Designing a nanobody against an HI0074-family nucleotidyltransferase substrate binding protein

The target was a bacterial nucleotidyltransferase substrate binding protein of the HI0074 family. The binder was a nanobody, changed by one or a few residues at a time, with each variant compared against the best design so far, called the parent. Structures and binding outcomes alike were computed, never measured.

Target sequence: MIDPIPRWAYRFDNYHRALILLEEAINLDRPLSQLEKEGLIQRFEYTMELAWKTLKDYLESEGLVLEPITPRTIIRSAFEARIIHQGDTWQQALDARNRMAHTYNLATFERVLTEIRDHYFTAFKELDEFLAPRRLEIDPP

Starting nanobody: EVQLVESGGGLVQTGDSLRLSCAASGSRFDVLLEAWFRQAPGKQRELVARVTSPNWFDYADFAKVRFTISRDTAKQTVYLQMSSLRPEDTAVYYCAVNVNFRSYWGQGTQVTVSS

Predicted starting complex, target first:
């Protein structure tokens, strides 16, 4: 009988895929059209959503009791557990996601795009680096 | 289903180099994550190196200078080039991949580094 994989592992696989797509958009070797900028922001928002939900499930799998369950408290708990190291960057990424959900301000778009490239993507990649070996261990030989 | 076969291990002397190979068989697939792990007697298994599509590389601290992970997509093979080997590198080395929400592991190849 094969045990089902934990939910955090399933969410991590989706997070990893989302992160690859976000990097693809960041690394386009040309100026982005407005539609492409909007697409990059949507990939960032989806990646951020998967990040905190993966962290929630992982922390619960490690036996932590999480109250209250909000993106900010989950990010703080992950920092305290030394799963992530750039606590301020993660809180800023959450702020950026929340602002972008309802704005069409072009200057705000350009600022967030720069922050994603310069700061947020690196933080997301560090989380991937922490979880990836643990994900592979779910189905050991 | 994916099957992995490691090869290239053996007994070597301190300072030698070895190249480990991990050949995948079965259906062709888009592999999201490929890694090498090692396990020394009495120790927990630990990551050595990984590569992610498209080309993210990550190495354990002990491996950053002396080891290189690479892949040949046409041959469905991932490699671990190990240089300046030391007795503490003695372990069973395992290849692992993540495909379609599943992890697959090889049976391992023994590397032994004598003084």
């Amino acid at each position: 009988m094969i045990d089902p994989i934990p939910r955090w592992a399933y969410r991590f696989d989706n997070y990893h895929r989302a992160l690859i797509l976000l990097e693809e958009a960041i690394n386009l070797d040309r100026p982005l059209s407005q539609l492409e900028k909007e697409g990059l922001i949507q990939r960032f928002e989806y990646t951020m959503e998967l990040a905190w939900k993966t962290l929630k499930d992982y922390l619960e799998s490690e036996g932590l009791v999480l109250e209250p369950i909000t993106p900010r408290t989950i990010i703080r708990s992950a920092f305290e557990a030394r799963i992530i190291h750039q606590g301020d960057t993660w809180q800023q990424a959450l702020d950026a996601r929340n602002r972008m959900a309802h704005t069409y301000n072009l200057a705000t778009f350009e600022r967030v795009l720069t922050e994603i490239r310069d700061h947020y993507f690196t933080a997301f990649k560090e989380l991937d680096e922490f979880l990836a070996p643990r994900r592979l261990e779910i189905d050991p030989p | 289903e994916v099957q992995l076969v490691e090869s290239g291990g053996g007994l070597v002397q301190t300072g030698d180099s070895l190249r480990l190979s991990c050949a995948a068989s079965g259906s062709r697939f888009d592999v999201l994550l490929e890694a090498w792990f090692r396990q020394a007697p009495g120790k927990q298994r630990e990551l050595v190196a990984r590569v992610t599509s498209p080309n993210w590389f990550d190495y354990a601290d002990f491996a950053k200078v002396r080891f290189t992970i690479s892949r040949d997509t046409a041959k469905q093979t991932v490699y671990l080039q190990m240089s300046s080997l030391r007795p503490e590198d003695t372990a069973v080395y395992y290849c692992a991949v993540n495909v379609n929400f599943r992890s697959y592991w090889g049976q391992g190849t023994q590397v032994t580094v004598s003084s």

Residues are numbered sequentially along each chain as shown, so nanobody numbers may differ from the usual antibody schemes.

The site was mostly helical, running from F12 to E23 and from K125 to E137 on the target, with a short loop at I138, D139 and P140. It mixed greasy residues (F12, I20, A132, L136) with acids (D13, E23, D128, E129, E137) and bases (R17, K125, R135). In the starting model, the binder's L33 sat against the target's A132 and L136, its R50 and R45 formed salt bridges with D128 and E137, and its W56 covered H16, L19 and E23.

1. The first variant carried P54→A. P54, in the binder's CDR2, only grazed the target's I20 and E23. Seemingly, the P54→A variant's predicted affinity for the target was much lower than the parent's, so the starting design stayed the parent. The model found no trustworthy placement for A54. Alanine lacks proline's rigid ring, which may have left the loop less well held.

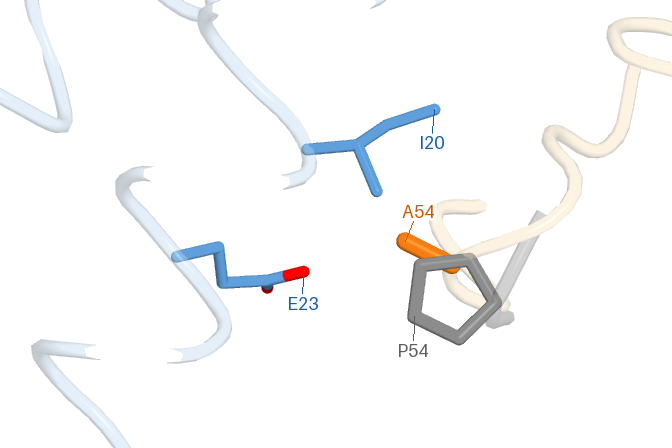
The P54→A replacement laid onto the parent's pose, with the old side chain in gray, the new one in orange and the target's I20 and E23 in blue. The close-ups each come from a single predicted structure, whose polar contacts are dashed; a bond that most other predictions lack is treated as absent in the text.

2. Next came S53→N, one position earlier in CDR2. S53 made only slight contact with the target's I20. Carrying S53→N, the complex was predicted to be much less stable than the parent, which was kept. N53 had no reliable modelled position, and the parent's sparse contacts here do not explain so large a drop.

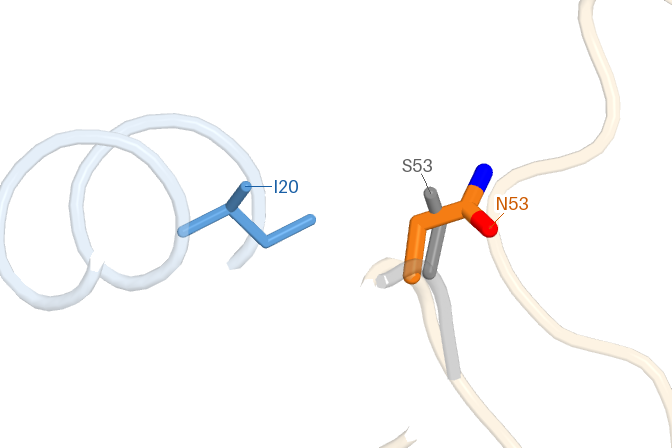
The S53→N replacement laid onto the parent's pose, near the target's I20.

3. This variant paired S53→G with F101→L. S53 brushed I20, while F101, in CDR3, lay against the target's Y10, D13, N14 and R17 and made a hydrogen bond to R135 through its backbone. Note on S53→G with F101→L: predicted binding went down sharply, and the parent was unchanged. Neither new residue could be placed with confidence. The contacts do not say which replacement did the harm.

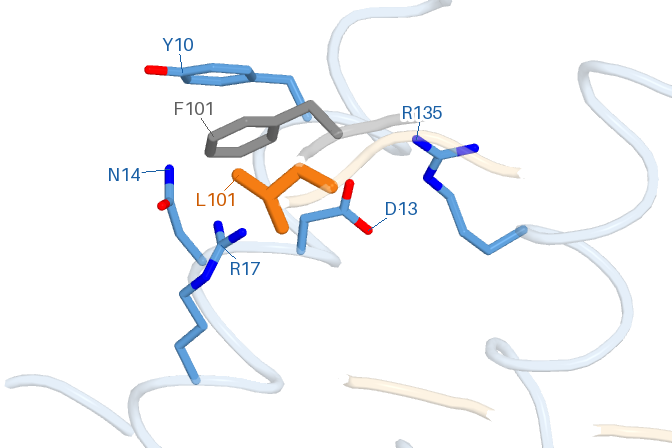
The F101→L replacement laid onto the parent's pose, with the target's Y10, D13, N14, R17 and R135.

4. Three replacements came together: L32→F in CDR1, and F101→E and S103→N in CDR3. L32 sat on the target's H16 and R17, with a backbone hydrogen bond to H16; F101 had the contacts just described; S103 hydrogen-bonded to R135 and touched L136. Introducing the trio was predicted to lower binding to the target by a wide margin, so none was carried forward. No dependable interface emerged. The new negative charge of E101 near D13 may have hurt, though basic residues were also close.

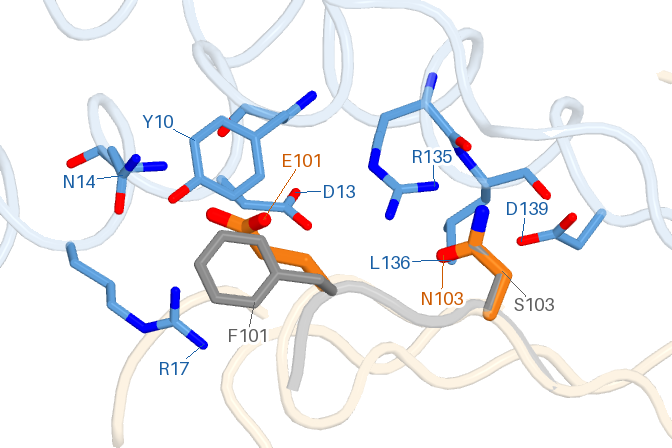
The F101→E and S103→N replacements laid onto the parent's pose, with the target's Y10, D13, N14, R17, R135, L136 and D139.

5. S53→R was tried alone, putting a long, positively charged side chain where serine had only skimmed I20. Seemingly, the S53→R variant's predicted affinity was far lower than the parent's, and the parent stood. R53 gained no dependable contact in the model. Its sheer size may have been hard to accommodate in this part of CDR2.

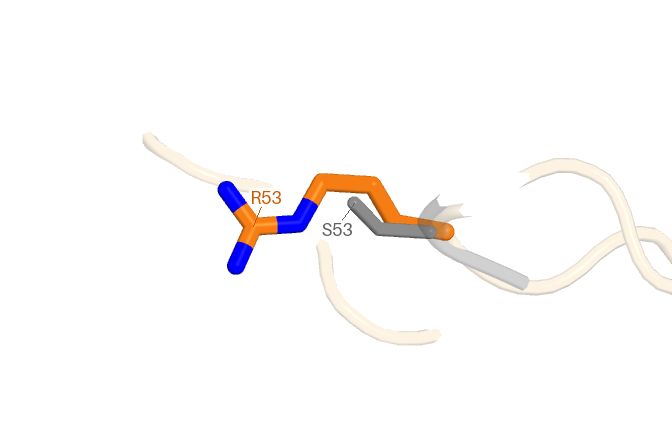
The S53→R replacement, with no target residue close enough to be drawn.

6. The next trio was L32→Q, S53→E and D58→R. L32 covered H16 and R17, S53 skimmed I20, and D58, in CDR2, lay against the target's E129 despite sharing its negative charge. Carrying all three, the complex was predicted to be much less stable than the parent, which remained in place. The model gave no firm pose. On charge alone R58 should have suited E129, so the fault may lie with the other two, but nothing here separates them.

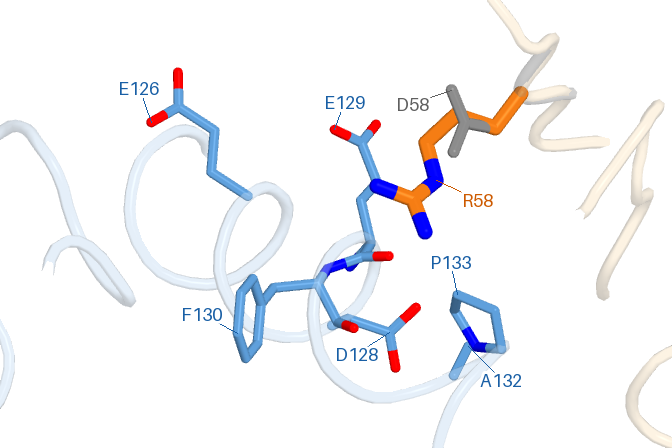
The D58→R replacement laid onto the parent's pose, with the target's E126, D128, E129, F130, A132 and P133.

7. L32→V, T52→I and S53→I followed. L32 rested on H16 and R17, T52 of CDR2 touched H16, and S53 met I20 only lightly. Note on this trio: predicted binding fell steeply, and all three were dropped. None of the new side chains had a settled position. The change at S53 may have contributed, since single replacements there had also lost, but the three were not tested apart.

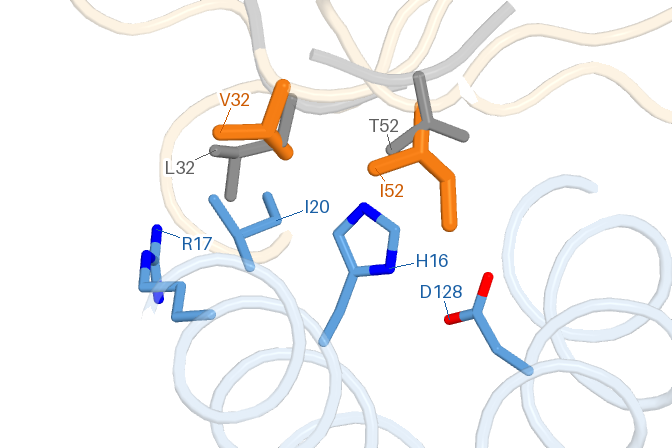
The L32→V and T52→I replacements laid onto the parent's pose, with the target's H16, R17, I20 and D128.

8. T52→P was combined with A96→L. T52 contacted H16, and A96, in CDR3, sat against the target's L136. Introducing the pair was predicted to lower binding to the target greatly, leaving the parent as it was. Neither residue was placed reliably. Proline restricts the backbone, which may have disturbed CDR2, though the larger leucine at 96 could equally be involved.

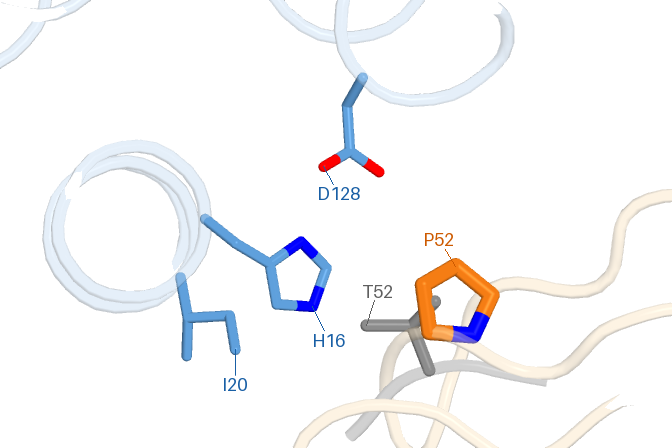
The T52→P replacement laid onto the parent's pose, with the target's H16, I20 and D128.

9. Two histidines entered CDR3: N98→H and R102→H. N98 hydrogen-bonded to the target's D13, and R102 came only marginally near R135 and D139. Seemingly, the variant's predicted affinity was about the same as the parent's, so the replacements were not carried forward. H98 kept the bond to D13 and also touched R135, while H102 lay against D139. Elsewhere, L47 lost P133 and W56 lost H16, so gains and losses may have cancelled.

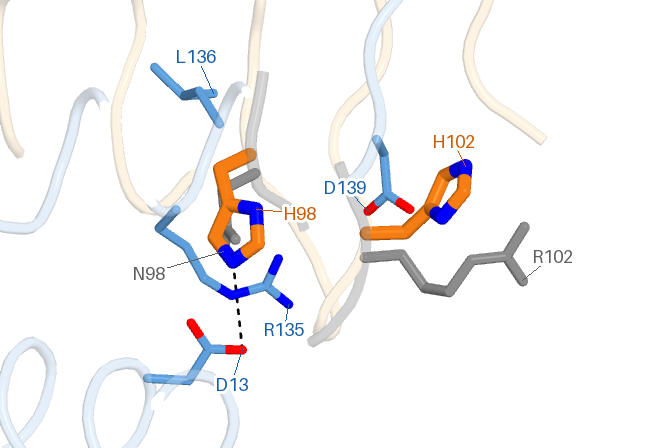
The N98→H and R102→H replacements, with the target's D13, R135, L136 and D139.

10. This variant joined A35→S, S53→L and R102→Y. A35, in CDR1, scarcely reached the target's L136; S53 and R102 were likewise peripheral. Carrying them, the complex was predicted to be far less stable than the parent, which was retained. The new residues had no convincing placement, and the parent's faint contacts at these positions do not explain the size of the loss.

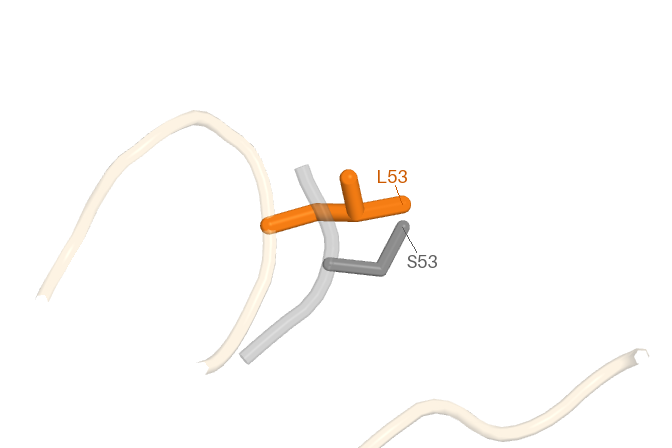
The S53→L replacement laid onto the parent's pose, with no target residue close enough to be drawn.

11. L33→F, D58→T and F101→G came next. L33 touched A132 and L136, D58 faced the like-charged E129, and F101 lay across Y10, D13, N14 and R17. Note on this trio: predicted binding went up by a large margin, and the variant became the parent. F33 now reached F12 and H16 as well as A132 and L136. T58 hydrogen-bonded to E129, and G101 kept only its backbone bond to R135. S53 also gained a hydrogen bond to E23. The larger aromatic ring and the removal of a like charge may both have helped, but the trio cannot assign credit.

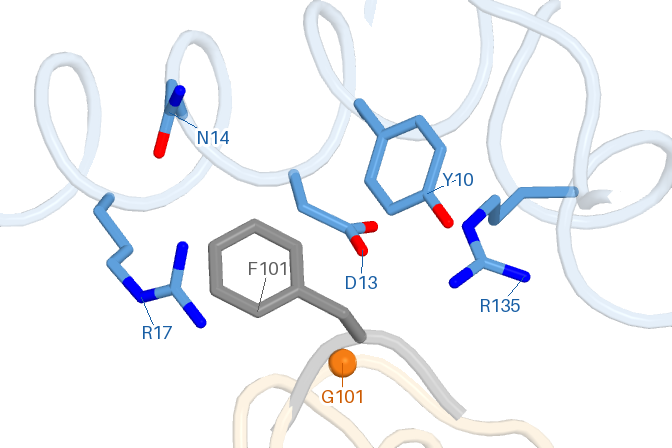
The F101→G replacement, with the target's Y10, D13, N14, R17 and R135.

12. From that parent, A35→L was paired with N98→T. A35 barely met L136, and N98 hydrogen-bonded to D13. Introducing the pair was predicted to lower binding to the target strongly, so neither was kept. L35 did rest on L136, but T98 only grazed R135 and L136, and W105 lost its contact with E137. Leucine's extra bulk at 35 may have been hard to fit, though the pair was not split.

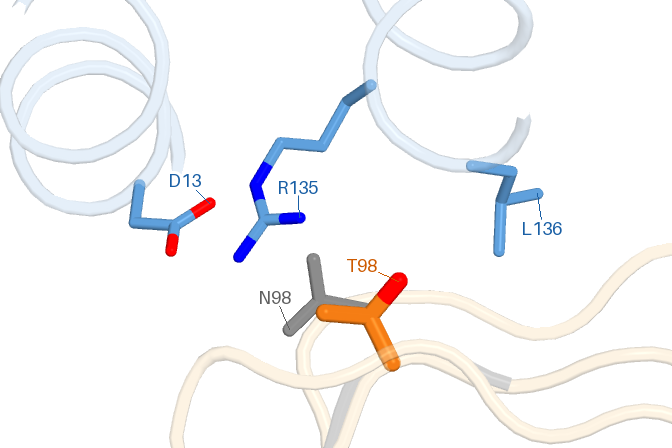
The N98→T replacement, with the target's D13, R135 and L136.

13. Here T52→V was joined by F57→T, both in CDR2. T52 touched H16 and I20; F57 had no lasting contact with the target. Seemingly, the variant's predicted affinity was higher than the parent's, a clear gain, and it became the new parent. V52 held the same two neighbors, and T57 still touched nothing. S103 exchanged its hydrogen bonds to R135 for ones to D139 and the backbone of L136. Valine's nonpolar side chain may suit I20 better, but F57→T was not tested separately.

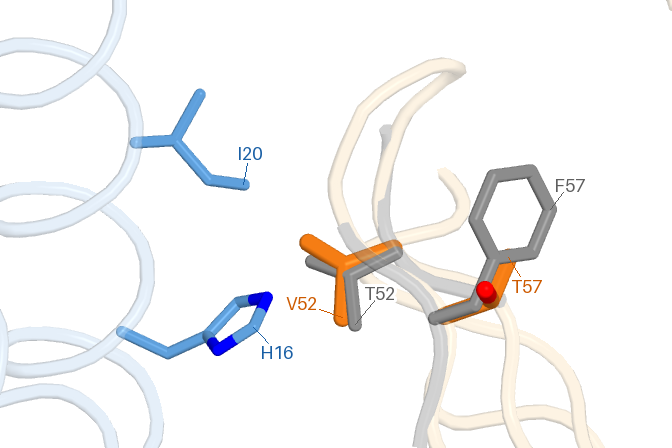
The T52→V and F57→T replacements, with the target's H16 and I20.

14. D30→E was a single replacement in CDR1, at a residue with no steady target contact. Carrying D30→E, the complex was predicted to be about as stable as the parent, and D30 was retained. E30 made no steady contact either. The two side chains share the same charge, which probably explains why so little changed.

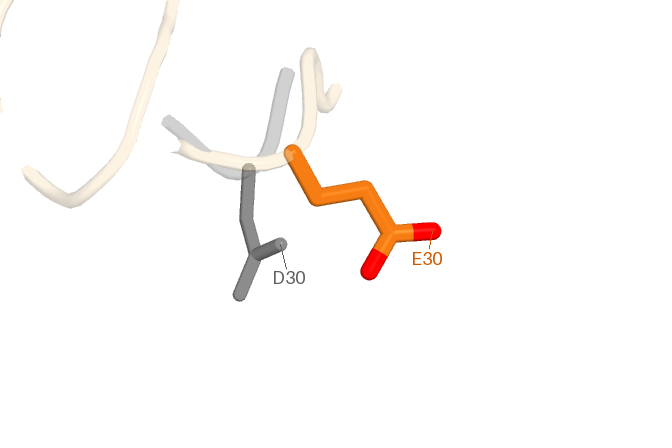
The D30→E replacement, with no target residue close enough to be drawn.

15. R50→T, N100→G and G101→Y were combined. R50 formed a salt bridge with D128 and touched A132, N100 skirted D13 and R17, and G101 made a backbone hydrogen bond to D13. Note on this trio: predicted binding stayed roughly put, so the parent did not change. T50 lost the target altogether, and T58 lost its bond to E129. Y101, however, covered Y10, D13, N14 and R17 and hydrogen-bonded to N14 and R17. These new contacts may have paid for the lost ones.

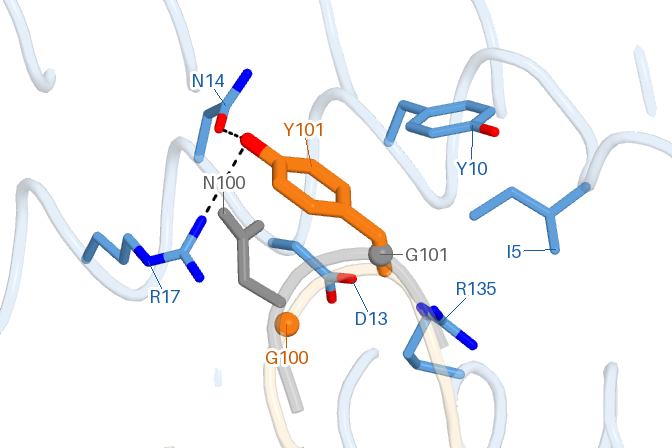
The N100→G and G101→Y replacements, with the target's I5, Y10, D13, N14, R17 and R135.

16. L32→F, F33→E and R102→N were introduced together. L32 sat on D13, H16 and R17, F33 filled the space by F12, H16, A132 and L136, and R102 made light contact with D13, R135 and D139. Introducing the trio was predicted to lower binding to the target severely, and it was set aside. The interface could not be modelled with confidence. A charged E33 is a poor match for F12, A132 and L136, a likely contributor.

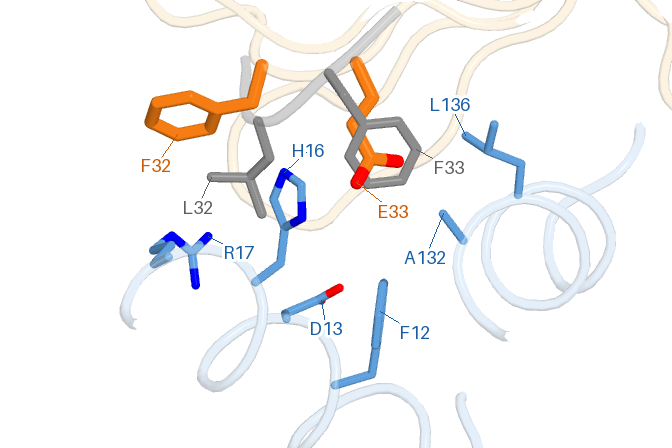
The L32→F and F33→E replacements, with the target's F12, D13, H16, R17, A132 and L136.

17. S53→N returned, now in a parent where S53 hydrogen-bonded to the target's E23. Seemingly, the variant's predicted affinity was again much lower than the parent's, and serine stayed. N53 had no dependable position. Asparagine is also polar, so its larger size may be the problem.

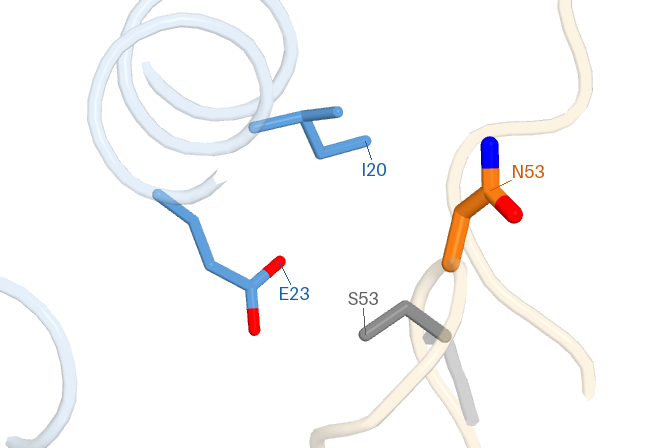
The S53→N replacement laid onto the newer parent's pose, with the target's I20 and E23.

18. N98→L replaced a polar CDR3 residue that hydrogen-bonded to D13 and touched R135. Carrying N98→L, the complex was predicted to be more stable than the parent, a clear improvement, and the variant became the parent. L98 kept R135 but gave up D13, and G101 lost its backbone bond to D13. Meanwhile D30 formed a salt bridge with R17, and S103 hydrogen-bonded to the backbone of I138. That new pairing of opposite charges may account for part of the gain.

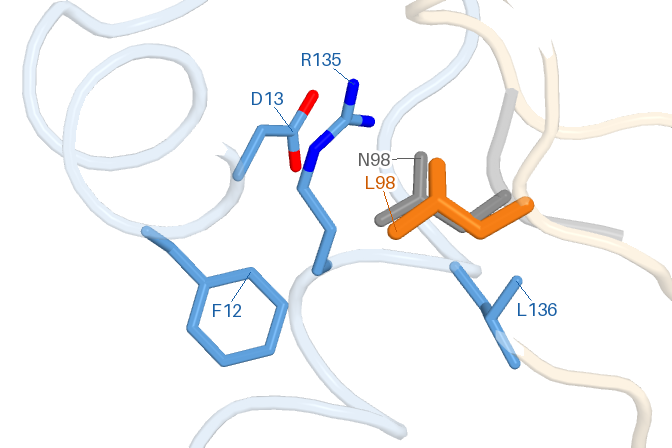
The N98→L replacement, with the target's F12, D13, R135 and L136.

This last variant was the overall best, with predicted binding far above the starting design's. It carried L33→F, T52→V, F57→T, D58→T, N98→L and F101→G.

Final nanobody: EVQLVESGGGLVQTGDSLRLSCAASGSRFDVLFEAWFRQAPGKQRELVARVVSPNWTTYADFAKVRFTISRDTAKQTVYLQMSSLRPEDTAVYYCAVLVNGRSYWGQGTQVTVSS

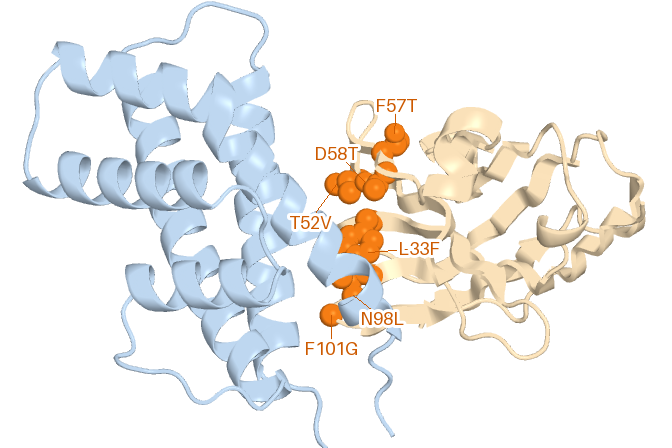
The whole final complex, with the target in pale blue, the binder in pale orange and the side chains that differ from the start as orange spheres.

What this target wants from a binder, as far as the predictions favor anything, begins with a greasy center. Position 33 should be a large nonpolar side chain, ideally phenylalanine, against F12, H16, A132 and L136; glutamate there appeared only in a losing trio. Leucine at 32 is the safe choice, since phenylalanine, glutamine and valine all lost, though always in company.

In CDR2, keep S53 and P54. Asparagine and arginine at 53 lost on their own, as did alanine at 54. Valine at 52 looks good beside H16 and I20, while isoleucine and proline lost in combinations. At 58, facing E129, threonine is favored over a like-charged aspartate, with the doubt that it arrived in a trio. R50 offers acids D128 and E129 a positive partner, yet a trio without it held level, so it seems useful rather than essential.

In CDR3, leucine at 98 was favored and histidine was tolerated in a pair, so a hydrogen bond to D13 is not required. Position 101 accepted glycine and, in a trio, tyrosine; leucine and glutamate appeared only in losing combinations. S103 is worth keeping for its hydrogen bonds around L136 and I138. R45, which pairs with E137, and W56 and W105 were never varied, so their importance is inferred from contacts alone. Above all, avoid bulk or charge at 53, and be wary of a charge at 33 or a larger residue at 35.